The target was D,D-heptose 1,7-bisphosphate phosphatase from Mucispirillum.

Target sequence: MNELKPVVFLDRDGTINYDAGYINDIDNFIMYPYAAQAVRMLNINGFLVVVITNQSGLARGFFTEDTLSEIHNKMVQDLKKQGAEIDGIYFCPHDPNAKVEKYKSVCSCRKPETGLIDMALKELNIDKSRMYFIGDKHSDIMAGYKSGCKTIMVKTGYGKGDLINKSHKWEVKPDKIADTLLDGVKLILKKQI

Starting minibinder: MTKLEEALLFEKYSDEGTAIVAKLRKGGLSEEERKRLKKRAKELEAWFRATGREEQLEYFKDD

Predicted starting complex, target first:
């Protein structure tokens, strides 16, 4: 029987990498300079690291699953070159107004729904009492909250603007706020969340 | 403009738009300064639309 491990769920765009809109080419996928360090620190401390991402660009017809796979392979390889590893990558391709018919759906996996997290919980040996979600949008906070995670909102990507301009409307707020993914990871590892 | 340059501008323009809205809401501006800020806000809104970042338009809406 494998030991259960704590997990950090990560958003991709605006958290791991610069939010360049609908990234459709591996040359446009650029990680923040601290991203590998942040992931490696979690690896060394016994955390599973799992990416949870909405990719409605598939539904919009802006790129293919083959292209998305190439982008995710680049992410994994660039992390490995810096001694960091991802334990799972889960994405939602759906949009109820999709241009691409096979992705036209009201689904349970698009954040703030929990379906992608549920898949990770089924497939990985996760200690459900030690789960965290780090992301730059309220949909990340809601998906994490609904799954029993402690939540950290980062100020990269959409985070800073949305915290200032939208957060007064939120019924559920992040448990902590951090400037970057690296700062969020430090809060977890210092047990300040 | 590269996608990296656009991503960096997005964060910069989000910060600038936030600051403009805060100044307009605070008041106490000369008419010239108020007009300058409103003109700049419209430029930022146009950029957010052109780059598909329409969620940012909500920041400007209470006028």
């Amino acid at each position: 029987m494998n030991e259960l491990k704590p997990v950090v769920f990560l958003d991709r765009d605006g958290t791991i990498n610069y939010d360049a809109g609908y990234i459709n080419d591996i040359d446009n996928f650029i990680m923040y300079p601290y991203a590998a360090q942040a992931v490696r620190m979690l690896n060394i401390n016994g955390f599973l690291v799992v990416v949870i991402t909405n990719q409605s660009g598939l539904a919009r017809g802006f790129f293919t699953e083959d292209t998305l796979s190439e982008i995710h392979n680049k992410m994994v390889q660039d992390l490995k070159k810096q001694g960091a590893e991802i334990d799972g990558i889960y994405f939602c391709p759906h949009d109820p107004n999709a241009k691409v018919e096979k992705y036209k759906s009201v689904c349970s996996c698009r954040k703030p729904e929990t379906g992608l997290i549920d898949m990770a919980l089924k497939e990985l040996n996760i200690d459900k009492s030690r789960m965290y979600f780090i992301g730059d949008k309220h949909s990340d906070i809601m998906a994490g909250y609904k799954s029993g995670c402690k939540t950290i909102m980062v100020k990269t990507g959409y985070g800073k603007g949305d915290l200032i301009n939208k957060s007064h409307k939120w019924e559920v707020k992040p448990d902590k706020i951090a400037d970057t993914l690296l700062d969020g990871v430090k809060l977890i590892l210092k047990k300040q969340i | 403009m590269t996608k990296l340059e656009e991503a960096l501008l997005f964060e910069k323009y989000s910060d600038e738009g936030t600051a403009i809205v805060a100044k307009l809401r605070k008041g106490g501006l000369s008419e010239e300064e108020r007009k300058r800020l409103k003109k700049r806000a419209k430029e930022l809104e146009a950029w957010f639309r052109a780059t598909g970042r329409e969620e940012q338009l909500e920041y400007f809406k209470d006028d």

Every structure and outcome below was predicted computationally, and none was tested by experiment.

## Mutant 1: F10S/R53N/E58D

In the starting binder, F10 on helix 1 packed against target G157 and Y158, loop residue R53 hydrogen-bonded to the backbone of target D19, and E58 on helix 3 formed salt bridges with target K166 and K169. In silico, F10S/R53N/E58D lowered affinity. No reliable pose emerged. Each substitution shortened a contacting side chain, but their effects could not be separated.

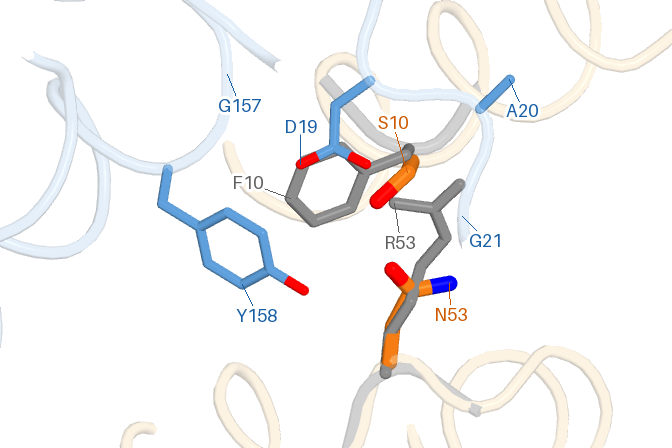
R53N and F10S on the earlier pose near target D19, G157 and Y158, with old side chains gray, new ones orange and target residues blue. These views use one predicted model apiece and draw its polar contacts as dashes; only those that persist from model to model count as bonds in the text.

## Mutant 2: R53H

R53H alone replaced the arginine that bonded to the backbone of target D19. The target was predicted to be held about equally tightly. Histidine packed against D19 and hydrogen-bonded to target Y158, while binder E58 lost its salt bridge to target K169. Gains and losses may have cancelled, and the starting design remained the running best.

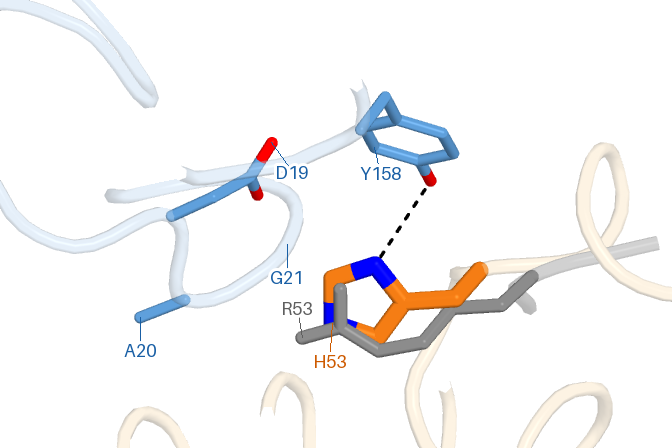
R53H beside target D19, A20, G21 and Y158.

## Mutant 3: L8K

Binder L8, on helix 1, rested against target Y18. Given L8K, the binder was expected to bind much as before, and the substitution was set aside. Lysine still touched Y18, probably because the hydrocarbon part of its side chain could stand in for leucine.

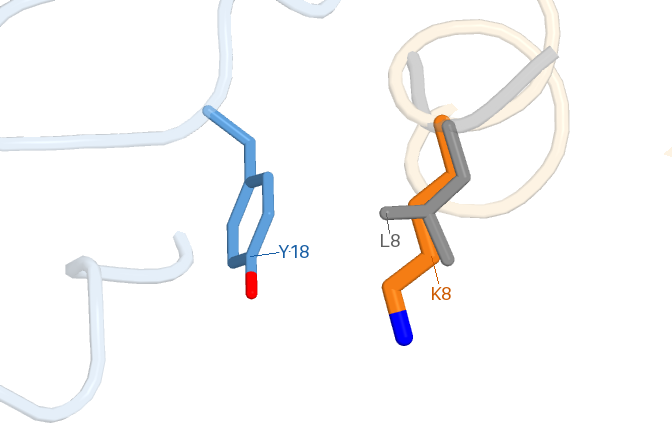
L8K beside target Y18.

## Mutant 4: Q56Y

Binder Q56, on helix 3, lay against target Y158. Computed affinity after Q56Y was roughly maintained, leaving the running best unchanged. Tyrosine kept that contact, but binder E11 lost its bond to the backbone of target G157, and binder E58 lost its packing on target K166 and its bridge to K169. These losses may have offset any benefit from the ring.

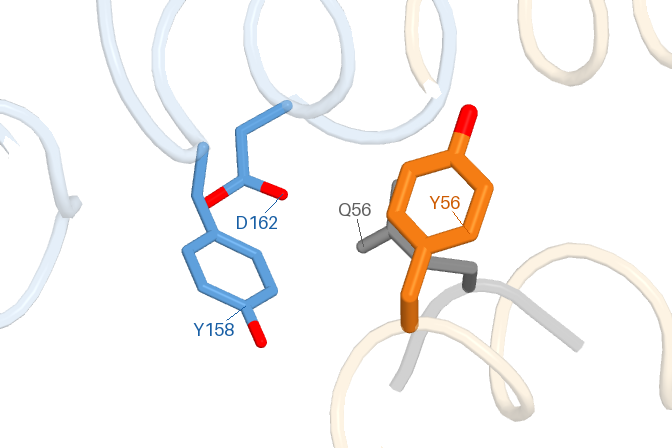
Q56Y beside target Y158 and D162.

## Mutant 5: L4T/L8I/E55K

On helix 1, binder L4 touched target Y18 and I30, and L8 touched Y18. On helix 3, E55 formed a salt bridge with target K137 and packed against Y158. In silico, L4T/L8I/E55K barely altered affinity and was not kept.

Binder T4 retained only I30, I8 retained Y18, and K55 retained Y158 but not the salt bridge. Contacts elsewhere were both lost and gained, including a new hydrogen bond from binder R25 to target N165. Tolerance of the charge reversal suggested that the K137 bridge was dispensable here.

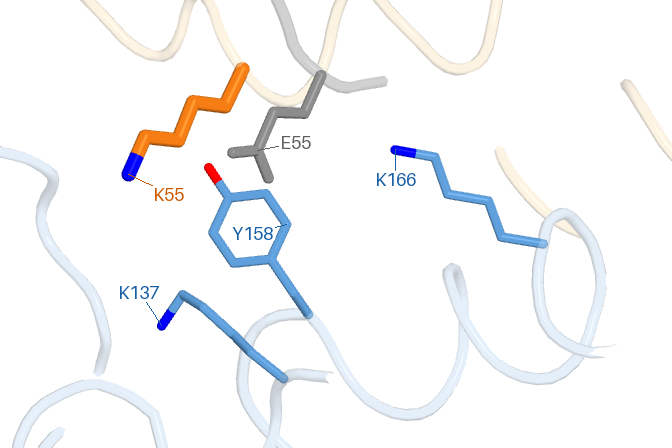
E55K among target K137, Y158 and K166.

## Mutant 6: L8N/R53Y/Q56E

Binder L8, R53 and Q56 contacted target Y18, D19 and Y158, respectively. With L8N/R53Y/Q56E, the target was predicted to be held more weakly, and the binder could not be placed with confidence. Asparagine offered less nonpolar surface, tyrosine added a bulky ring, and glutamate put negative charge near target D162. Any of these could have mattered.

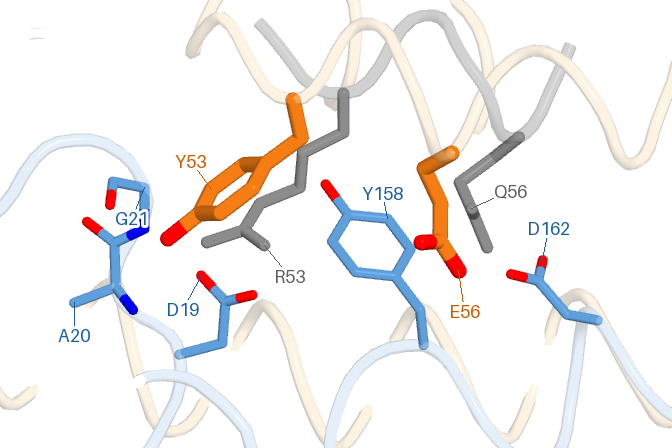
R53Y and Q56E near target D19, Y158 and D162.

## Mutant 7: L4R/F10L/R53K

Binder L4 packed against target Y18 and I30, F10 against G157 and Y158, and R53 bonded to the D19 backbone. Given L4R/F10L/R53K, the binder was expected to bind worse. Its pose was uncertain, so no contacts explained the result. A charge at a nonpolar contact and the loss of an aromatic ring were both plausible costs.

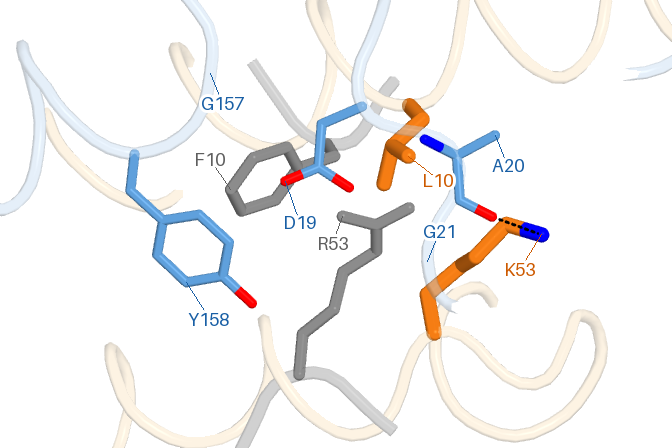
F10L and R53K near target D19, G157 and Y158.

## Mutant 8: L8I/E11F/R53Y

Binder E11, on helix 1, hydrogen-bonded to target Y32 and the G157 backbone, while L8 touched target Y18 and R53 bonded to D19. Computed affinity decreased after L8I/E11F/R53Y, with no dependable pose. Isoleucine at position 8 had been tolerated in mutant 5, so suspicion fell on the new rings. Phenylalanine could not reproduce the side-chain hydrogen bonds of E11.

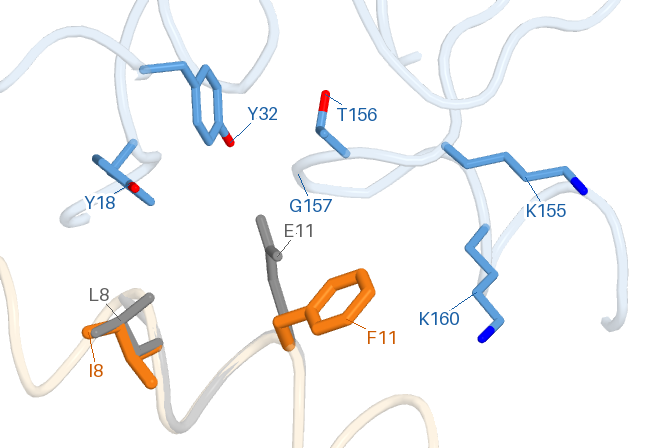
E11F and L8I on the earlier pose, near target Y18, Y32 and G157.

## Mutant 9: L8K/V21R/R53H

Binder V21, on helix 1, had no stable contact with the target, whereas L8 touched target Y18 and R53 bonded to D19. In silico, L8K/V21R/R53H raised affinity, and all three substitutions entered the running best.

Binder R21 reached target N165 with a hydrogen bond. K8 stayed on target Y18, and H53 packed against D19 and A20 and bonded to Y158, although binder E58 lost its bridge to target K169. Since L8K and R53H had each been neutral alone, the long arginine was the likeliest contributor, though the combination may have mattered.

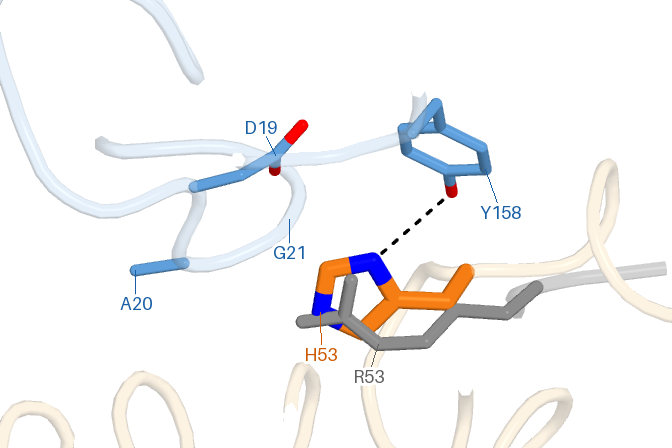
R53H beside target D19, A20, G21 and Y158.

## Mutant 10: F10Y/E11W/D62Q

In the running best, F10 packed against target D19, G157 and Y158, E11 bonded to Y32 and G157, and loop residue D62 formed a salt bridge with K169. With F10Y/E11W/D62Q, the target was predicted to be held far more weakly. No credible pose was found. As in mutant 8, a ring replaced E11, but the added hydroxyl or lost charge could also have contributed.

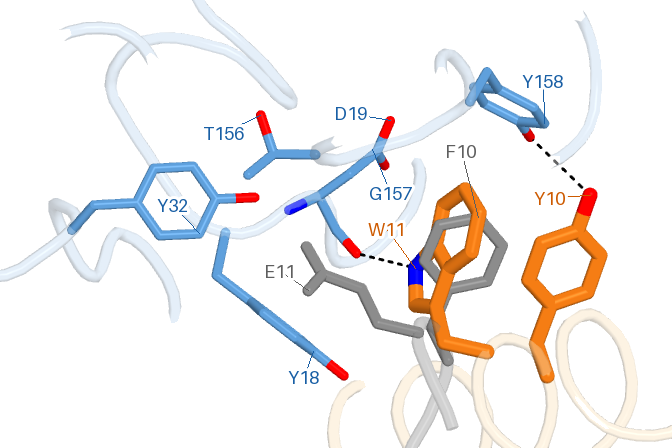
E11W and F10Y near target Y32, G157 and Y158.

## Mutant 11: K3H/D15W/D62I

Binder K3, early in helix 1, touched target N28, while D15 and D62 formed salt bridges with target K160 and K169. Given K3H/D15W/D62I, the binder was expected to bind much worse, and its placement was unreliable. Replacing acidic partners of target lysines with hydrophobic residues offered a plausible, unisolated cause.

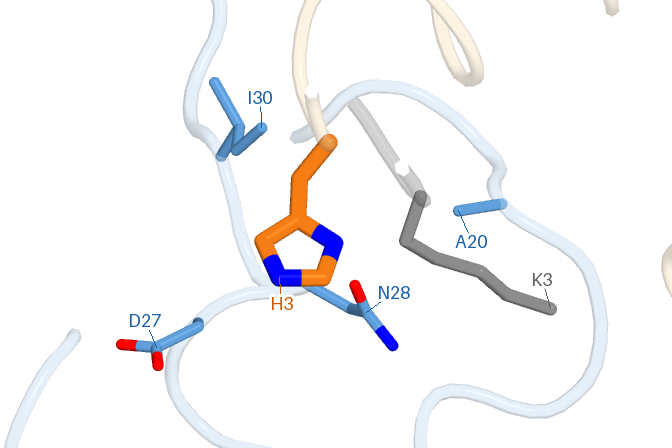
K3H near target A20, D27, N28 and I30.

## Mutant 12: R21L

Binder R21 hydrogen-bonded to target N165. Computed affinity after R21L decreased relative to the running best. Leucine only grazed N165. Like the original valine, it was shorter and lacked a side-chain donor, which supported the inference that this position rewarded reach and hydrogen bonding.

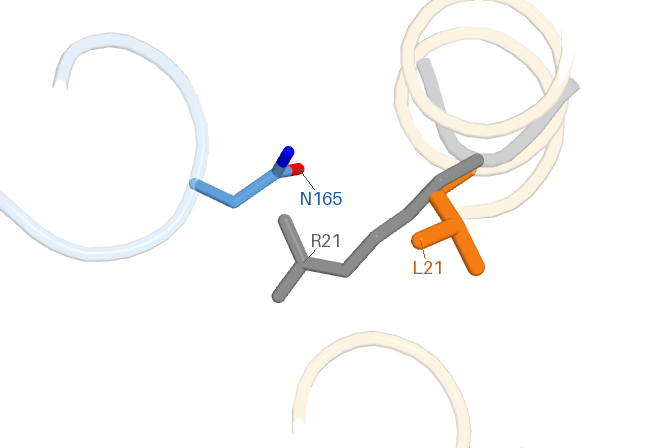
R21L beside target N165.

## Mutant 13: T18I/R21V/Q56M

Binder T18, on helix 1, packed against target I164 and shared N165 with R21 as a hydrogen-bond partner, while Q56 touched target Y158. In silico, T18I/R21V/Q56M lowered affinity. Binder I18 packed against target G161 and I164, M56 kept Y158, and V21 made no lasting contact. The added packing apparently did not repay the hydrogen bonds lost at N165.

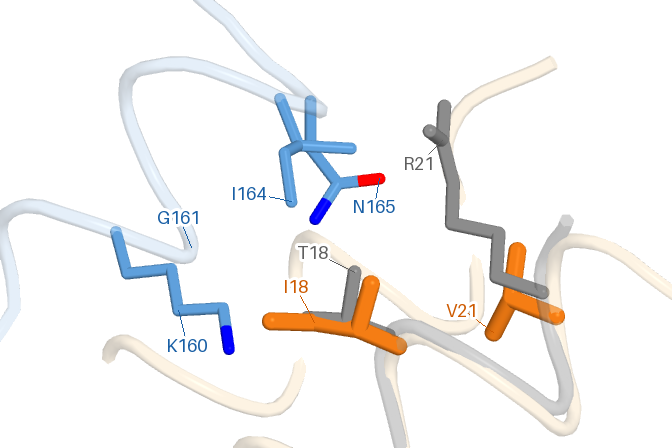
T18I and R21V near target G161, I164 and N165.

## Mutant 14: A7N/H53Y/E58Y

Binder A7, on helix 1, sat against target Y18. H53 touched target D19 and A20 and bonded to Y158, and E58 paired with K166. With A7N/H53Y/E58Y, the target was predicted to be held far more weakly. No trustworthy pose resulted. All three side chains grew, so crowding was possible. Tyrosine at position 53 had again accompanied a decline, though never alone.

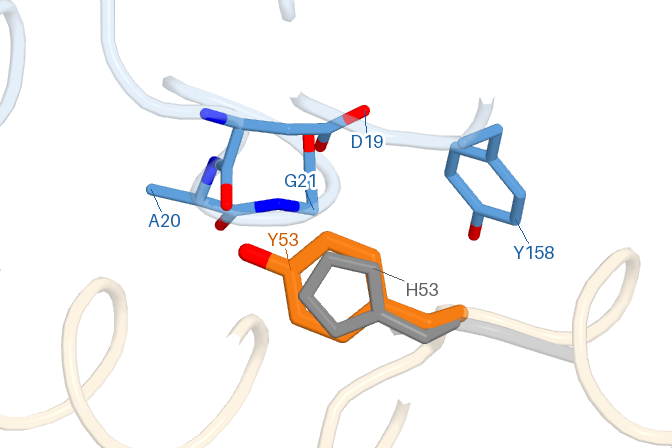
H53Y on the earlier pose, near target D19, A20, G21 and Y158.

## Mutant 15: S14A/T51A/Q56Y

Binder S14, on helix 1, had no persistent target contact, T51 on helix 2 only brushed target A20 and G21, and Q56 touched Y158. Given S14A/T51A/Q56Y, the binder was expected to bind much better, and this mutant became the running best.

Binder A14 still made no stable contact, A51 skimmed target A20, G21 and Y22, and Y56 kept Y158. Elsewhere, binder K3 gained a hydrogen bond to target N28, A7 reached I30 and E11 packed against G157, while some other packing disappeared. These small shifts did not explain so large a gain. Alanine may have stabilized the helices, but no substitution could be credited individually, and Q56Y alone had been neutral in the starting design.

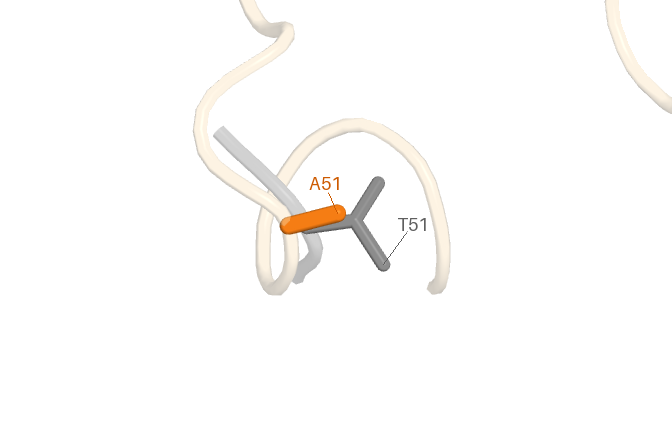
T51A, with no target residue close enough to be drawn.

## Mutant 16: T18N

Binder T18 now packed against target I164 without a hydrogen bond to N165. Computed affinity increased after T18N, which joined the running best. Asparagine kept I164 and bonded to N165, probably because its amide reached further than the threonine hydroxyl. Binder E54 also gained packing against target Y22, while E58 lost its bridge to target K166.

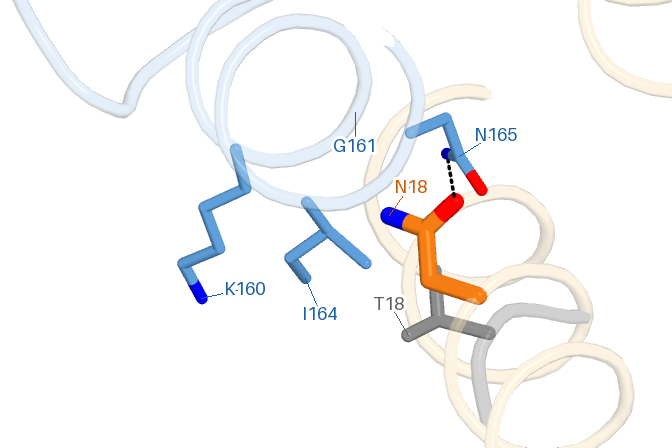
T18N near target K160, G161, I164 and N165.

## Mutant 17: Y59K

Binder Y59, on helix 3, packed against target G161, D162, N165 and K166, and hydrogen-bonded to the Y158 and D162 backbones and the D162 side chain. In silico, Y59K lowered affinity sharply.

The pose shifted. Lysine only touched target Y158 and made a backbone hydrogen bond with K166, and binder F10 lost target G157 and Y158. The tyrosine ring and hydroxyl had apparently anchored the binder in a way a flexible lysine could not.

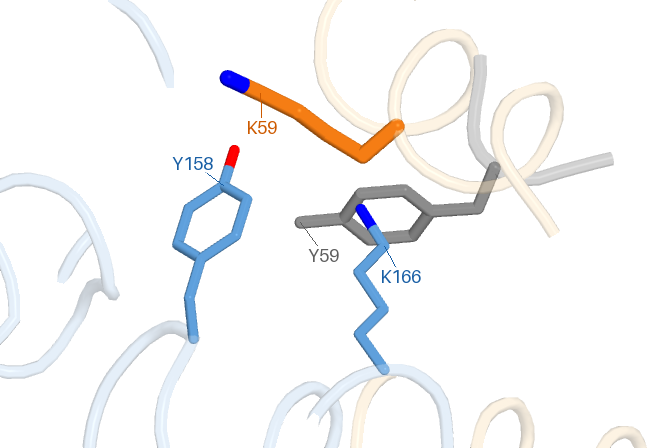
Y59K near target Y158 and K166, with the old binder laid onto the new pose.

## Mutant 18: D15A/G52A/E54S

Binder D15 paired with target K160, and loop residue G52 lightly touched target G21 and Y22. E54, on helix 3, packed against and bonded to target Y22 and formed a salt bridge with R60. With D15A/G52A/E54S, the target was predicted to be held far more weakly, and no convincing pose remained. Lost charge pairs or a less flexible loop could have been responsible.

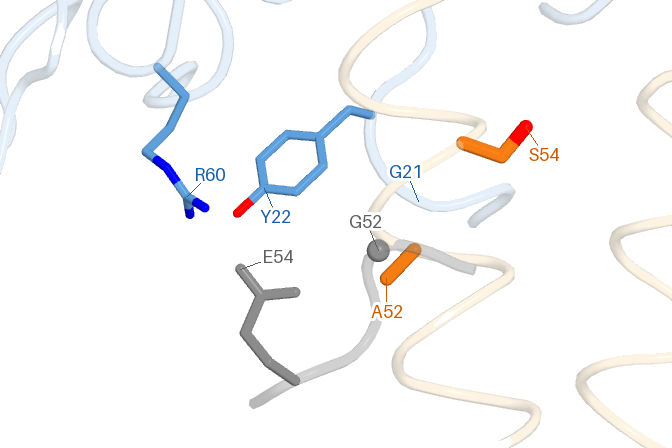
G52A and E54S on the earlier pose, near target G21, Y22 and R60.

## The best design and what the predictions favored

Mutant 16 was the best overall, carrying L8K/S14A/T18N/V21R/T51A/R53H/Q56Y. Its interface was modelled with confidence, and its predicted binding was far better than that of the starting design.

Final sequence: MTKLEEAKLFEKYADEGNAIRAKLRKGGLSEEERKRLKKRAKELEAWFRAAGHEEYLEYFKDD

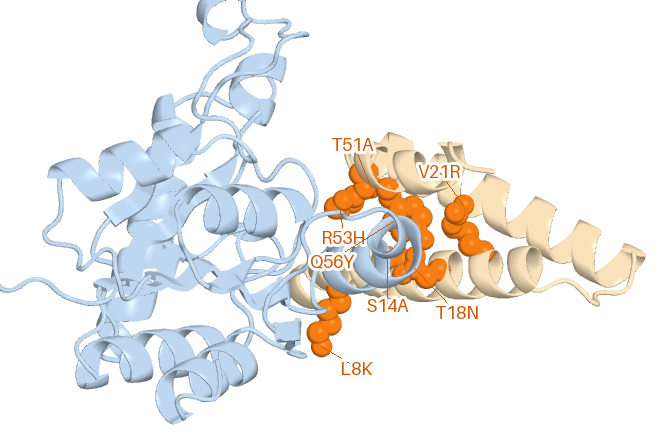
The final complex, with the target pale blue, the binder pale orange and side chains that differ from the start as orange spheres.

The predictions most clearly favored tyrosine at binder position 59, against the target helix bearing D162, and hydrogen-bonding partners for target N165, namely asparagine at 18 and arginine at 21. Single substitutions supported each choice.

Evidence from combined substitutions favored keeping binder F10 against target G157 and Y158, E11 bonded to Y32 and G157, and acidic residues at binder positions 15, 54 and 62 facing target K160, R60 and K169. Position 53 accepted histidine or arginine beside target D19, and position 8 accepted leucine, isoleucine or lysine against target Y18. Alanines at binder positions 14 and 51 were favored together with tyrosine at 56.

The predictions argued against lysine at binder position 59 and short nonpolar residues at 21. Less certainly, they disfavored aromatic residues at 11, tyrosine at 53, and removal of the acidic side chains at 15, 54 and 62.